Client: The target is the small subunit of acetolactate synthase from Pyrobaculum, possibly just one domain of it, and the binder is a nanobody.

Target sequence: MWRISAILPKSLDGLGRLVAITRRAKVEVLKMTVTTNDMRTYNVVLEIRGEPDEVNWLVAKLDKLPEILSIEQINIGP

Starting binder sequence: QVQLQESGGGLVQPGGSLRLSCTASESLKKFTAMGWYRQISGKERELVARIFNYKGVTDYSDSVKGRFTITRDNTKNTVYLQMNSLKRGDTAVYYCNAEEIKGFEVEQIWGQGTQVTVSS

Folding the sequences together gives this model.
């Protein structure tokens, strides 16, 4: 199981693109949170189940979005 | 515990320049972002400038765009704010800030603040 943490500008268009890319990944989304602490950015956290190659593909695709200010992935176990 | 030490504040005339520095007790690469907020007397603390570590993208408030520049030096664990063309409205306490993602939360770490006064 994996956690992906991304920061992007506070924009529904950018959030929509993140979701659209995630939909194309062959992963199971178990939890998604979207929060803002500064009214300027969204902090998006995904907990997902998937093969390492599919998770790496998802992170690489999200990273190509010009909106992505920060992104990381962490293996959080089974 | 991470600590942030600001320096460089002071008194300056309108149109003048100041450079603020903020040194972290840990590597800057551990933070998602670092930057500067300010508190103008009688107002809430507001973003001035922020740099995101991952891609080096900067975020400026509209009131300082074109006048202020944020930079970082990872070898010195230091972030700088170059403030040019200062206006009386820039008078405030300036706080260094670091952001770190902790699970589902964004944690904020604050310096003690440094006064910037723009007056003739």
């Amino acid at each position: 199981m994996w956690r992906i943490s991304a920061i992007l500008p506070k924009s529904l268009d950018g959030l929509g693109r993140l979701v659209a890319i995630t939909r194309r990944a062959k992963v199971e989304v178990l939890k998604m949170t979207v929060t803002t602490n500064d009214m300027r950015t969204y902090n998006v956290v995904l907990e997902i189940r998937g093969e390492p190659d599919e998770v790496n593909w998802l992170v690489a695709k999200l990273d190509k979005l010009p909106e992505i200010l920060s992104i990381e992935q962490i293996n959080i176990g089974p | 515990q991470v600590q942030l030490q600001e320096s460089g504040g002071g008194l300056v005339q309108p149109g003048g320049s100041l450079r603020l520095s903020c040194t972290a007790s840990e590597s800057l690469k551990k933070f998602t972002a670092m930057g500067w907020y300010r508190q103008i007397s009688g107002k809430e603390r507001e973003l001035v400038a922020r740099i995101f570590n991952y891609k080096g993208v900067t975020d400026y408030s509209d009131s300082v765009k074109g006048r202020f520049t944020i930079t970082r030096d990872n070898t010195k664990n230091t972030v700088y704010l170059q403030m040019n063309s200062l206006k009386r409205g820039d008078t405030a306490v300036y706080y260094c800030n670091a952001e770190e993602i902790k699970g589902f939360e964004v944690e904020q770490i604050w310096g003690q603040g440094t006064q910037v006064t723009v007056s003739s």

Consultant: The structures here are computed, and so is every change in binding: a model judges predicted interfaces, and nothing has been measured.

Client: Counting residues sequentially along each chain, the first round puts histidine in place of Tyr54, in the binder's CDR2. Can you tell me, please, whether predicted binding to the target gets worse or better?

Consultant: Better, most likely. In the starting design, Tyr54 hydrogen-bonds to the target's Asp63, on a helix, and packs against Asp63, Ser70 and Ile71. His54 keeps the hydrogen bond and the packing on Asp63 and Ser70 but gives up Ile71, and the binder's Thr32 also loses its contact with the target's Ile7. The contact list gets shorter, so it doesn't explain the predicted gain. His54 stays, and the design carrying it becomes the reference.

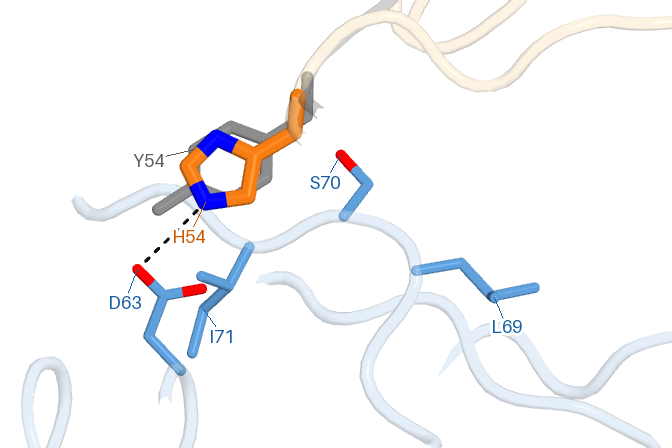
Histidine in place of Tyr54 on the binder, with the old side chain in gray, the new one in orange and the target's Asp63, Leu69, Ser70 and Ile71 in blue. In every panel, a dashed line is a polar contact in that particular model; the text counts only contacts that most of the models share.

Client: The next round makes two replacements together: lysine in place of Arg50 in CDR2, and leucine in place of Phe104 in CDR3. Will the pair let the binder engage the target more strongly?

Consultant: No, far less strongly, by the model's estimate. Arg50 forms a salt bridge with the target's Asp38, though it also sits near the like-charged Arg40, and Lys50 keeps that salt bridge. Phe104 lies against the target's Lys31, Thr33, Val45 and Glu47, and its backbone hydrogen-bonds to Asn43. Leu104 loses Thr33 and the backbone bond. Leucine is greasy but has no aromatic ring, which may matter here, yet this round can't divide the blame between the two replacements. The reference keeps Arg50 and Phe104.

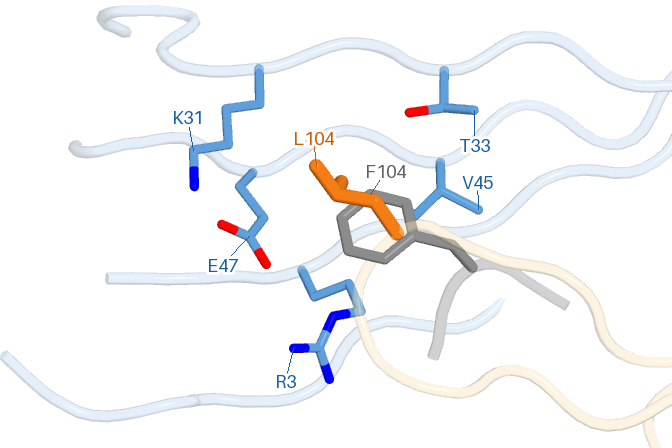
Leucine in place of Phe104 on the binder, shown with the target's Arg3, Lys31, Thr33, Val45 and Glu47.

Client: Now proline in place of Phe52, in CDR2. Does it strengthen how the binder is predicted to hold onto the target?

Consultant: No, predicted binding gets much weaker. Phe52 packs on two greasy target residues, Ile7 and Leu69. With Pro52 the model can't settle on a reliable placement, so there are no new contacts to read. A likely reason is the loss of the broad aromatic ring that covered those residues. Phe52 remains in the reference.

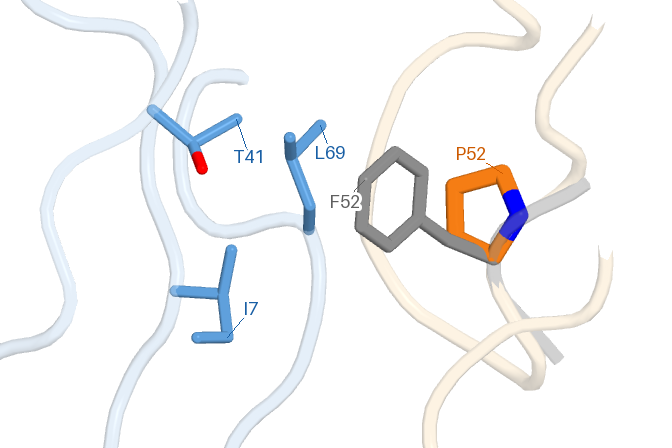
Proline in place of Phe52 on the binder, laid onto the earlier design's pose, with the target's Ile7, Thr41 and Leu69.

Client: Could you please describe how tyrosine in place of Phe104 is predicted to fare against the target compared with the reference?

Consultant: It fares better. Tyr104 still packs on the target's Lys31, Thr33, Val45 and Glu47, adds Arg3, and gains a hydrogen bond to Glu47. The backbone bond to Asn43 passes from residue 104 to its neighbor Gly103. There are costs nearby: Phe52 loses Ile7, Ile101 loses Ser5 and Val106 loses Asn43. The inference is that tyrosine keeps the aromatic ring and adds a polar group that suits Glu47. Tyr104 joins His54 in the reference.

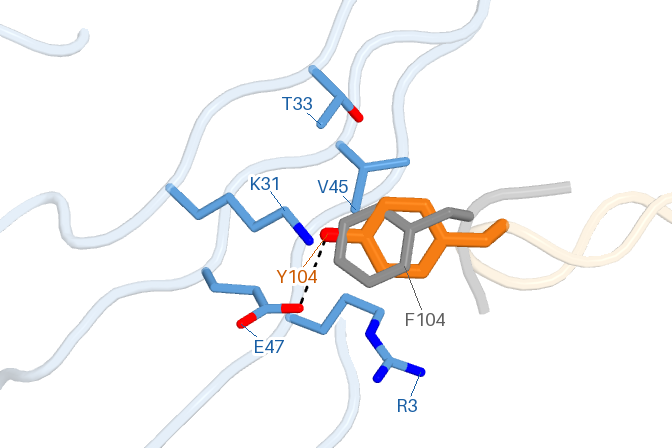
Tyrosine in place of Phe104 on the binder, beside the target's Arg3, Lys31, Thr33, Val45 and Glu47.

Client: The following round pairs arginine in place of His54 with serine in place of Ile101, which is in CDR3. Would the binder be expected to bind better or worse after both?

Consultant: Worse, apparently, and by a wide margin. Arg54 looks busy: it makes a salt bridge with the target's Asp63, hydrogen-bonds to the backbone of Ile71 and packs on Ile71. Ile101 had been resting on the target's Ile7, whereas Ser101 only grazes Ser5 and Glu72. Serine is small and polar, so a loss of greasy contact may contribute, but the two effects aren't separated. His54 and Ile101 stay in the reference.

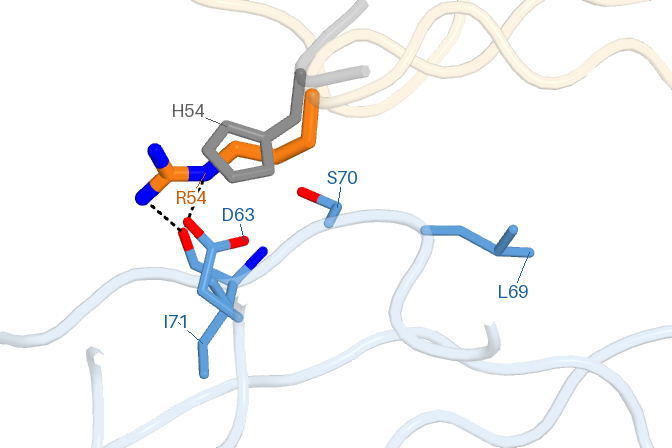
Arginine in place of His54 on the binder, near the target's Asp63, Leu69, Ser70 and Ile71.

Client: Next come phenylalanine in place of Asp59, in CDR2, and asparagine in place of Gly103, in CDR3. Does this pair leave predicted binding unchanged?

Consultant: No, predicted binding goes down, and steeply. Asp59 forms a salt bridge with the target's Arg40, and the backbone of Gly103 hydrogen-bonds to Asn43. Neither new residue gets a dependable position in the model. Phenylalanine has no charge to offer Arg40, which is a plausible part of the loss, but the share due to Asn103 is unknown. The reference retains Asp59 and Gly103.

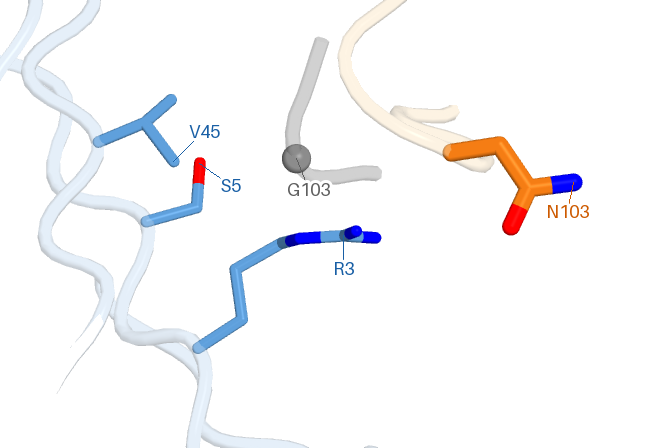
Asparagine in place of Gly103 on the binder, laid onto the earlier design's pose, with the target's Arg3, Ser5 and Val45.

Client: Consider alanine in place of Arg50, on its own. Can you tell me whether predicted binding gets worse or better?

Consultant: Worse, most likely, and the drop is large. Arg50 is the partner of the target's Asp38, and it tolerates the nearby positive charge of Arg40. The pose around Ala50 is uncertain, but alanine is uncharged and can't form a salt bridge, which probably accounts for at least some of the loss. Arg50 stays in the reference.

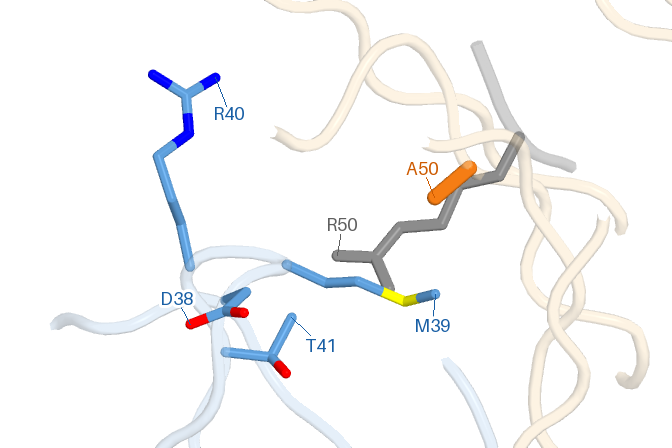
Alanine in place of Arg50 on the binder, with the target's Asp38, Met39, Arg40 and Thr41.

Client: Then asparagine in place of His54, together with serine in place of Asp59. Will they let the binder engage the target more strongly, as the model sees it?

Consultant: No, much less strongly. His54 had a hydrogen bond to the target's Asp63 and packed on Asp63 and Ser70, while Asp59 held its salt bridge with Arg40. The model places neither Asn54 nor Ser59 with confidence. Serine lacks the negative charge that pairs with Arg40, so that loss may weigh here, though Asn54 could be responsible too. Neither replacement is carried forward.

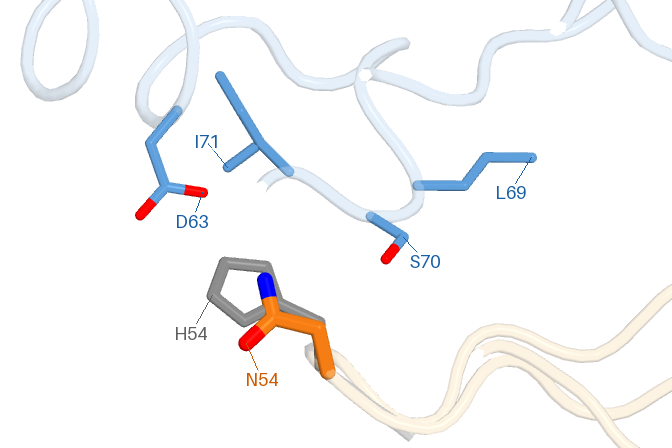
Asparagine in place of His54 on the binder, near the target's Asp63, Leu69, Ser70 and Ile71.

Client: Does isoleucine in place of Phe52 strengthen the predicted hold on the target?

Consultant: No, predicted binding gets far weaker. In this reference Phe52 packs on the target's Leu69. Isoleucine is also greasy, yet its position can't be modelled with confidence. Proline failed here as well, and what both lack is an aromatic ring, so the ring itself seems to be what this spot needs. Phe52 stays.

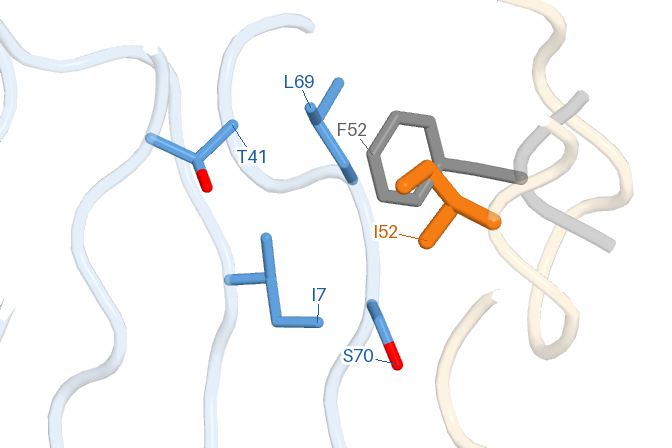
Isoleucine in place of Phe52 on the binder, with the target's Ile7, Thr41, Leu69 and Ser70.

Client: Could you describe how alanine in place of Lys55, in CDR2, is predicted to fare against the reference?

Consultant: It fares far worse. Lys55 is heavily engaged: it has a salt bridge with the target's Asp63, packs on it, and hydrogen-bonds to the backbone of Asp63, Leu65 and Ile68. Ala55 makes no lasting contact. His54 picks up new contacts with Ile68 and Leu69, but the binder's Tyr60 and Gly103 lose their backbone hydrogen bonds to Arg40 and Asn43. The likely reason is that alanine has neither the charge nor the length to replace lysine. Lys55 stays in the reference.

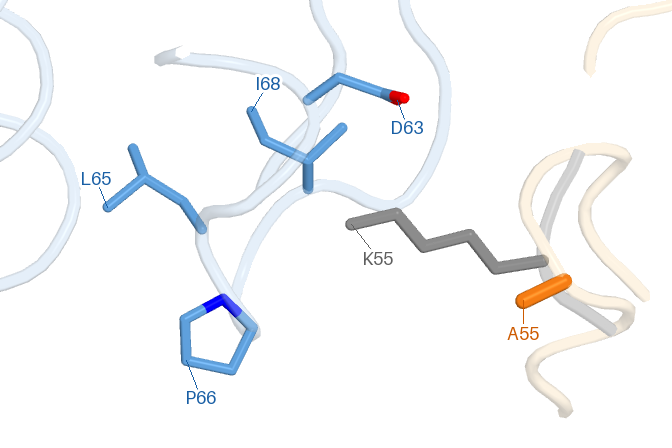
Alanine in place of Lys55 on the binder, beside the target's Asp63, Leu65, Pro66 and Ile68.

Client: Lysine in place of Arg50 came up earlier alongside another replacement. Would the binder be expected to bind better or worse with it alone?

Consultant: Worse, apparently, and again by a lot. Lys50 keeps the salt bridge with the target's Asp38, and His54, Ile101 and Val106 even gain packing on Ile71, Ser5 and Asn43. Against that, the backbone hydrogen bonds from Tyr60 to Arg40 and from Gly103 to Asn43 disappear. Since the charge is conserved, charge alone can't explain the drop, and the contacts don't fully account for it. Arg50 remains in the reference.

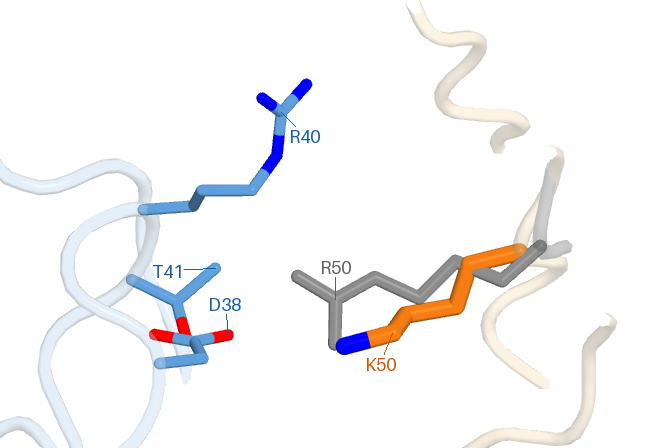
Lysine in place of Arg50 on the binder, with the target's Asp38, Arg40 and Thr41.

Client: Another pair: threonine in place of Asn53, in CDR2, and phenylalanine in place of Ile101, in CDR3. Do they leave predicted binding unchanged?

Consultant: No, predicted binding goes up. Residue 53 has no lasting contact with the target before or after. Ile101 touched only Ile7, whereas Phe101 packs on Ser5, Ala6, Ile7, Ser70, Ile71 and Glu72. Thr32 gains a backbone hydrogen bond to Ser70 and packs on it, and the backbone bond to Asn43 moves from Gly103 to Tyr104. Phenylalanine's larger greasy surface is a reasonable explanation, but Thr53 was never tested apart from it. Both are carried forward in the new reference.

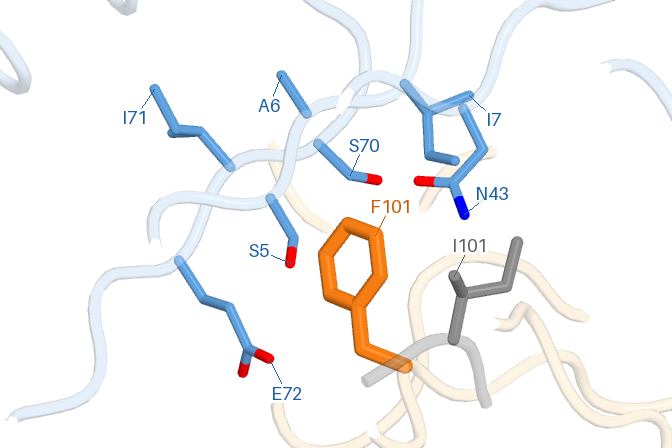
Phenylalanine in place of Ile101 on the binder, among the target's Ser5, Ala6, Ile7, Asn43, Ser70, Ile71 and Glu72.

Client: Take glutamate in place of Thr32, in CDR1. Is predicted binding worse or better?

Consultant: Worse, most likely, by a large margin. Thr32 packs on the target's Ser70 and hydrogen-bonds to it through its backbone. Glu32 still has a hydrogen bond to Ser70, but it brings a negative charge close to the target's Glu72. Phe52 regains Ile7, while Phe101 loses Ser70 and Ile71. Repulsion between like charges is the probable reason. Thr32 stays.

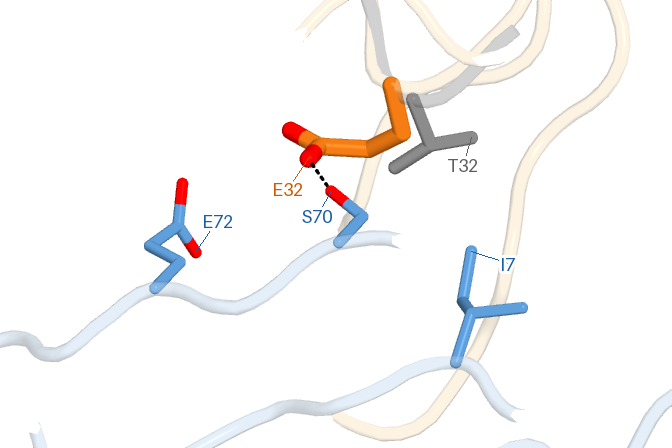
Glutamate in place of Thr32 on the binder, with the target's Ile7, Ser70 and Glu72.

Client: And glutamine in place of Thr32, combined with glycine in place of Arg50? Will the binder engage the target more strongly in the model?

Consultant: No, far less strongly. Gln32 still packs on the target's Ser70 but loses the backbone hydrogen bond. Gly50 touches nothing steadily, so the salt bridge with Asp38 is gone. Phe52 regains Ile7, but His54 loses its packing on Asp63, and Phe101 again loses Ser70 and Ile71. Glycine has no side chain to pair with Asp38, a likely contributor; how much Gln32 adds is unclear. The reference is unchanged.

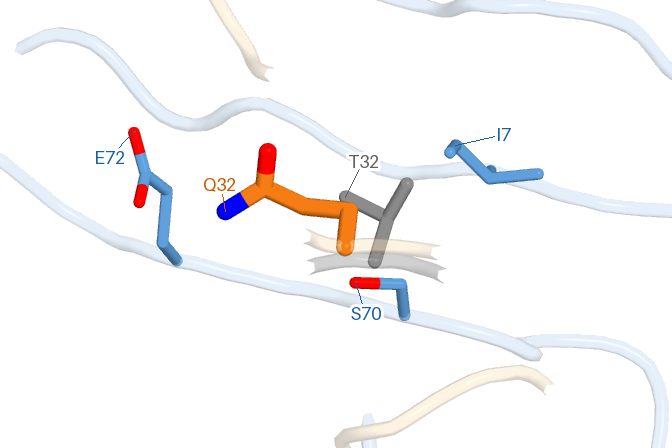
Glutamine in place of Thr32 on the binder, with the target's Ile7, Ser70 and Glu72.

Client: Does tyrosine in place of Asp59, by itself, strengthen the predicted hold on the target?

Consultant: No, predicted binding gets much weaker. The salt bridge with the target's Arg40 is lost, and Tyr59 only brushes Pro9 and Leu69. Tyr60 also drops its backbone hydrogen bond to Arg40, Phe101 loses Ile71, and the binder's Glu99 ends up near the like-charged Asp38. Val106 gains a backbone hydrogen bond to Asn37. The missing negative charge opposite Arg40 is the likeliest cause. Asp59 stays.

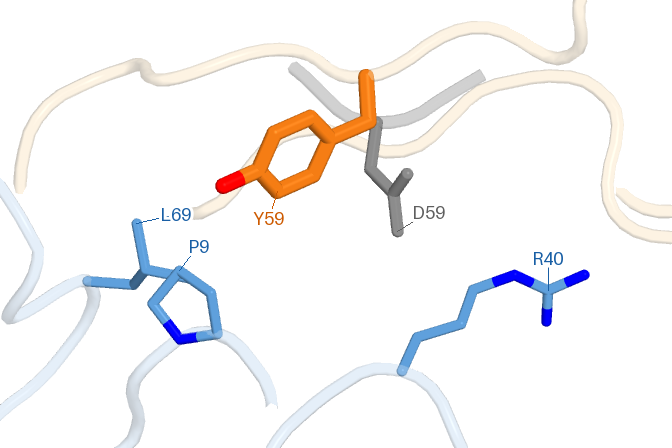
Tyrosine in place of Asp59 on the binder, with the target's Pro9, Arg40 and Leu69.

Client: How is valine in place of Lys55 predicted to fare compared with the reference?

Consultant: It fares far worse. Lys55 still has its salt bridge with the target's Asp63 and its hydrogen bonds to the backbone of Asp63, Leu65 and Ile68. Val55 has no trustworthy placement. Like alanine, valine is uncharged and can't pair with Asp63, which fits both results. Lys55 stays.

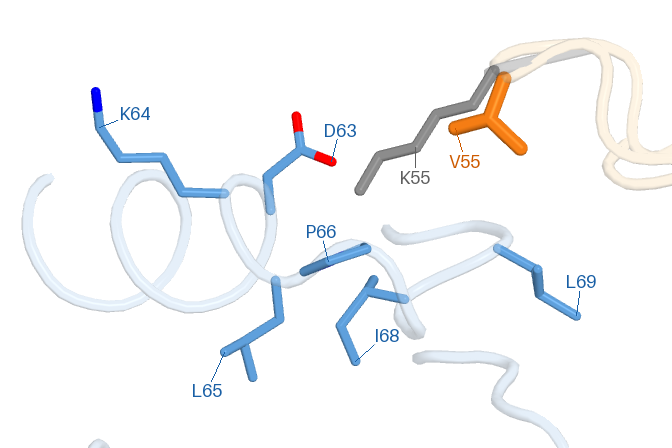
Valine in place of Lys55 on the binder, laid onto the earlier design's pose, with the target's Asp63, Lys64, Leu65, Pro66, Ile68 and Leu69.

Client: Now tyrosine in place of Arg50, with threonine in place of Tyr104. Would the binder be expected to bind better or worse?

Consultant: Worse, apparently, and severely so. Tyr50 makes no steady contact, leaving the target's Asp38 unpaired. Thr104 keeps its backbone hydrogen bond to Asn43 and packs on Val45, but loses Arg3, Lys31 and Glu47. Tyr60 again loses its bond to Arg40. Losing the charge at 50 and the ring at 104 could both hurt, and this round doesn't separate them. Neither is adopted.

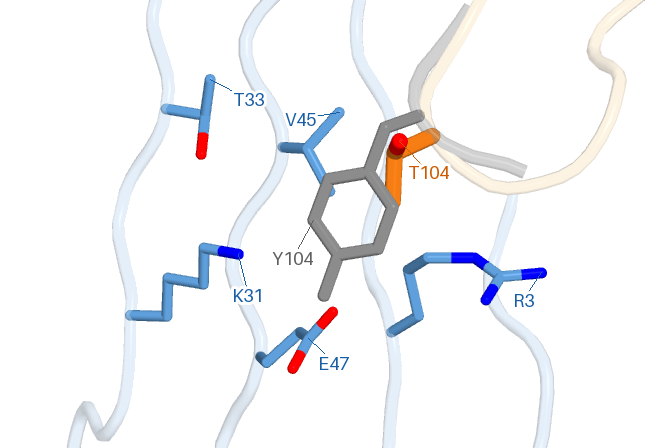
Threonine in place of Tyr104 on the binder, with the target's Arg3, Lys31, Thr33, Val45 and Glu47.

Client: Which design is the overall best, then?

Consultant: The one with His54, Tyr104, Thr53 and Phe101. It is predicted to bind far better than the starting design, and its modelled interface is confident.

Final binder sequence: QVQLQESGGGLVQPGGSLRLSCTASESLKKFTAMGWYRQISGKERELVARIFTHKGVTDYSDSVKGRFTITRDNTKNTVYLQMNSLKRGDTAVYYCNAEEFKGYEVEQIWGQGTQVTVSS

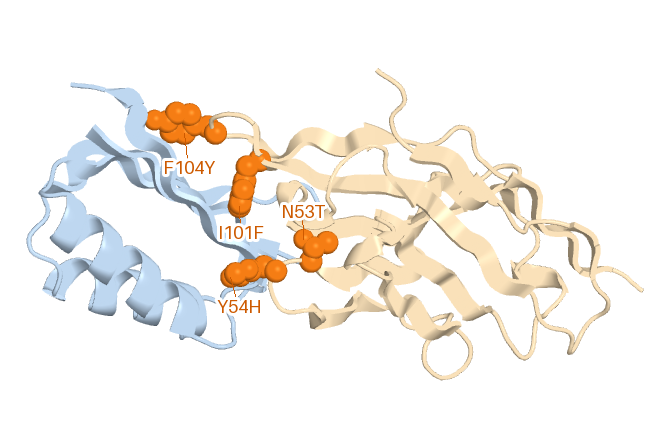
The whole final complex, with the target in pale blue, the binder in pale orange and the side chains that differ from the start as orange spheres.

Client: So what does this target want from a binder?

Consultant: The predictions favor a charged CDR2 flanked by aromatic residues. Lys55 should stay, because both uncharged substitutes lose its pairing with the target's Asp63. Asp59 should keep its negative charge for Arg40; tyrosine alone fails there, and two other uncharged residues fail in pairs. Position 50 favors arginine specifically: alanine and lysine each fail alone, so a positive charge facing Asp38 isn't enough. Position 52 wants an aromatic ring over Leu69, not just any greasy side chain.

In CDR3, tyrosine suits position 104, where it can pack along the strands and hydrogen-bond to Glu47. Leucine and threonine did poorly there, but only alongside changes at Arg50. A large greasy residue at 101 looks favorable near Ile7 and Ile71, with the caveat that phenylalanine arrived together with Thr53 and serine together with Arg54. Histidine is the preferred choice at 54, for reasons the contacts don't show. At 32, threonine is the safe choice, and a negative charge near Glu72 is best avoided.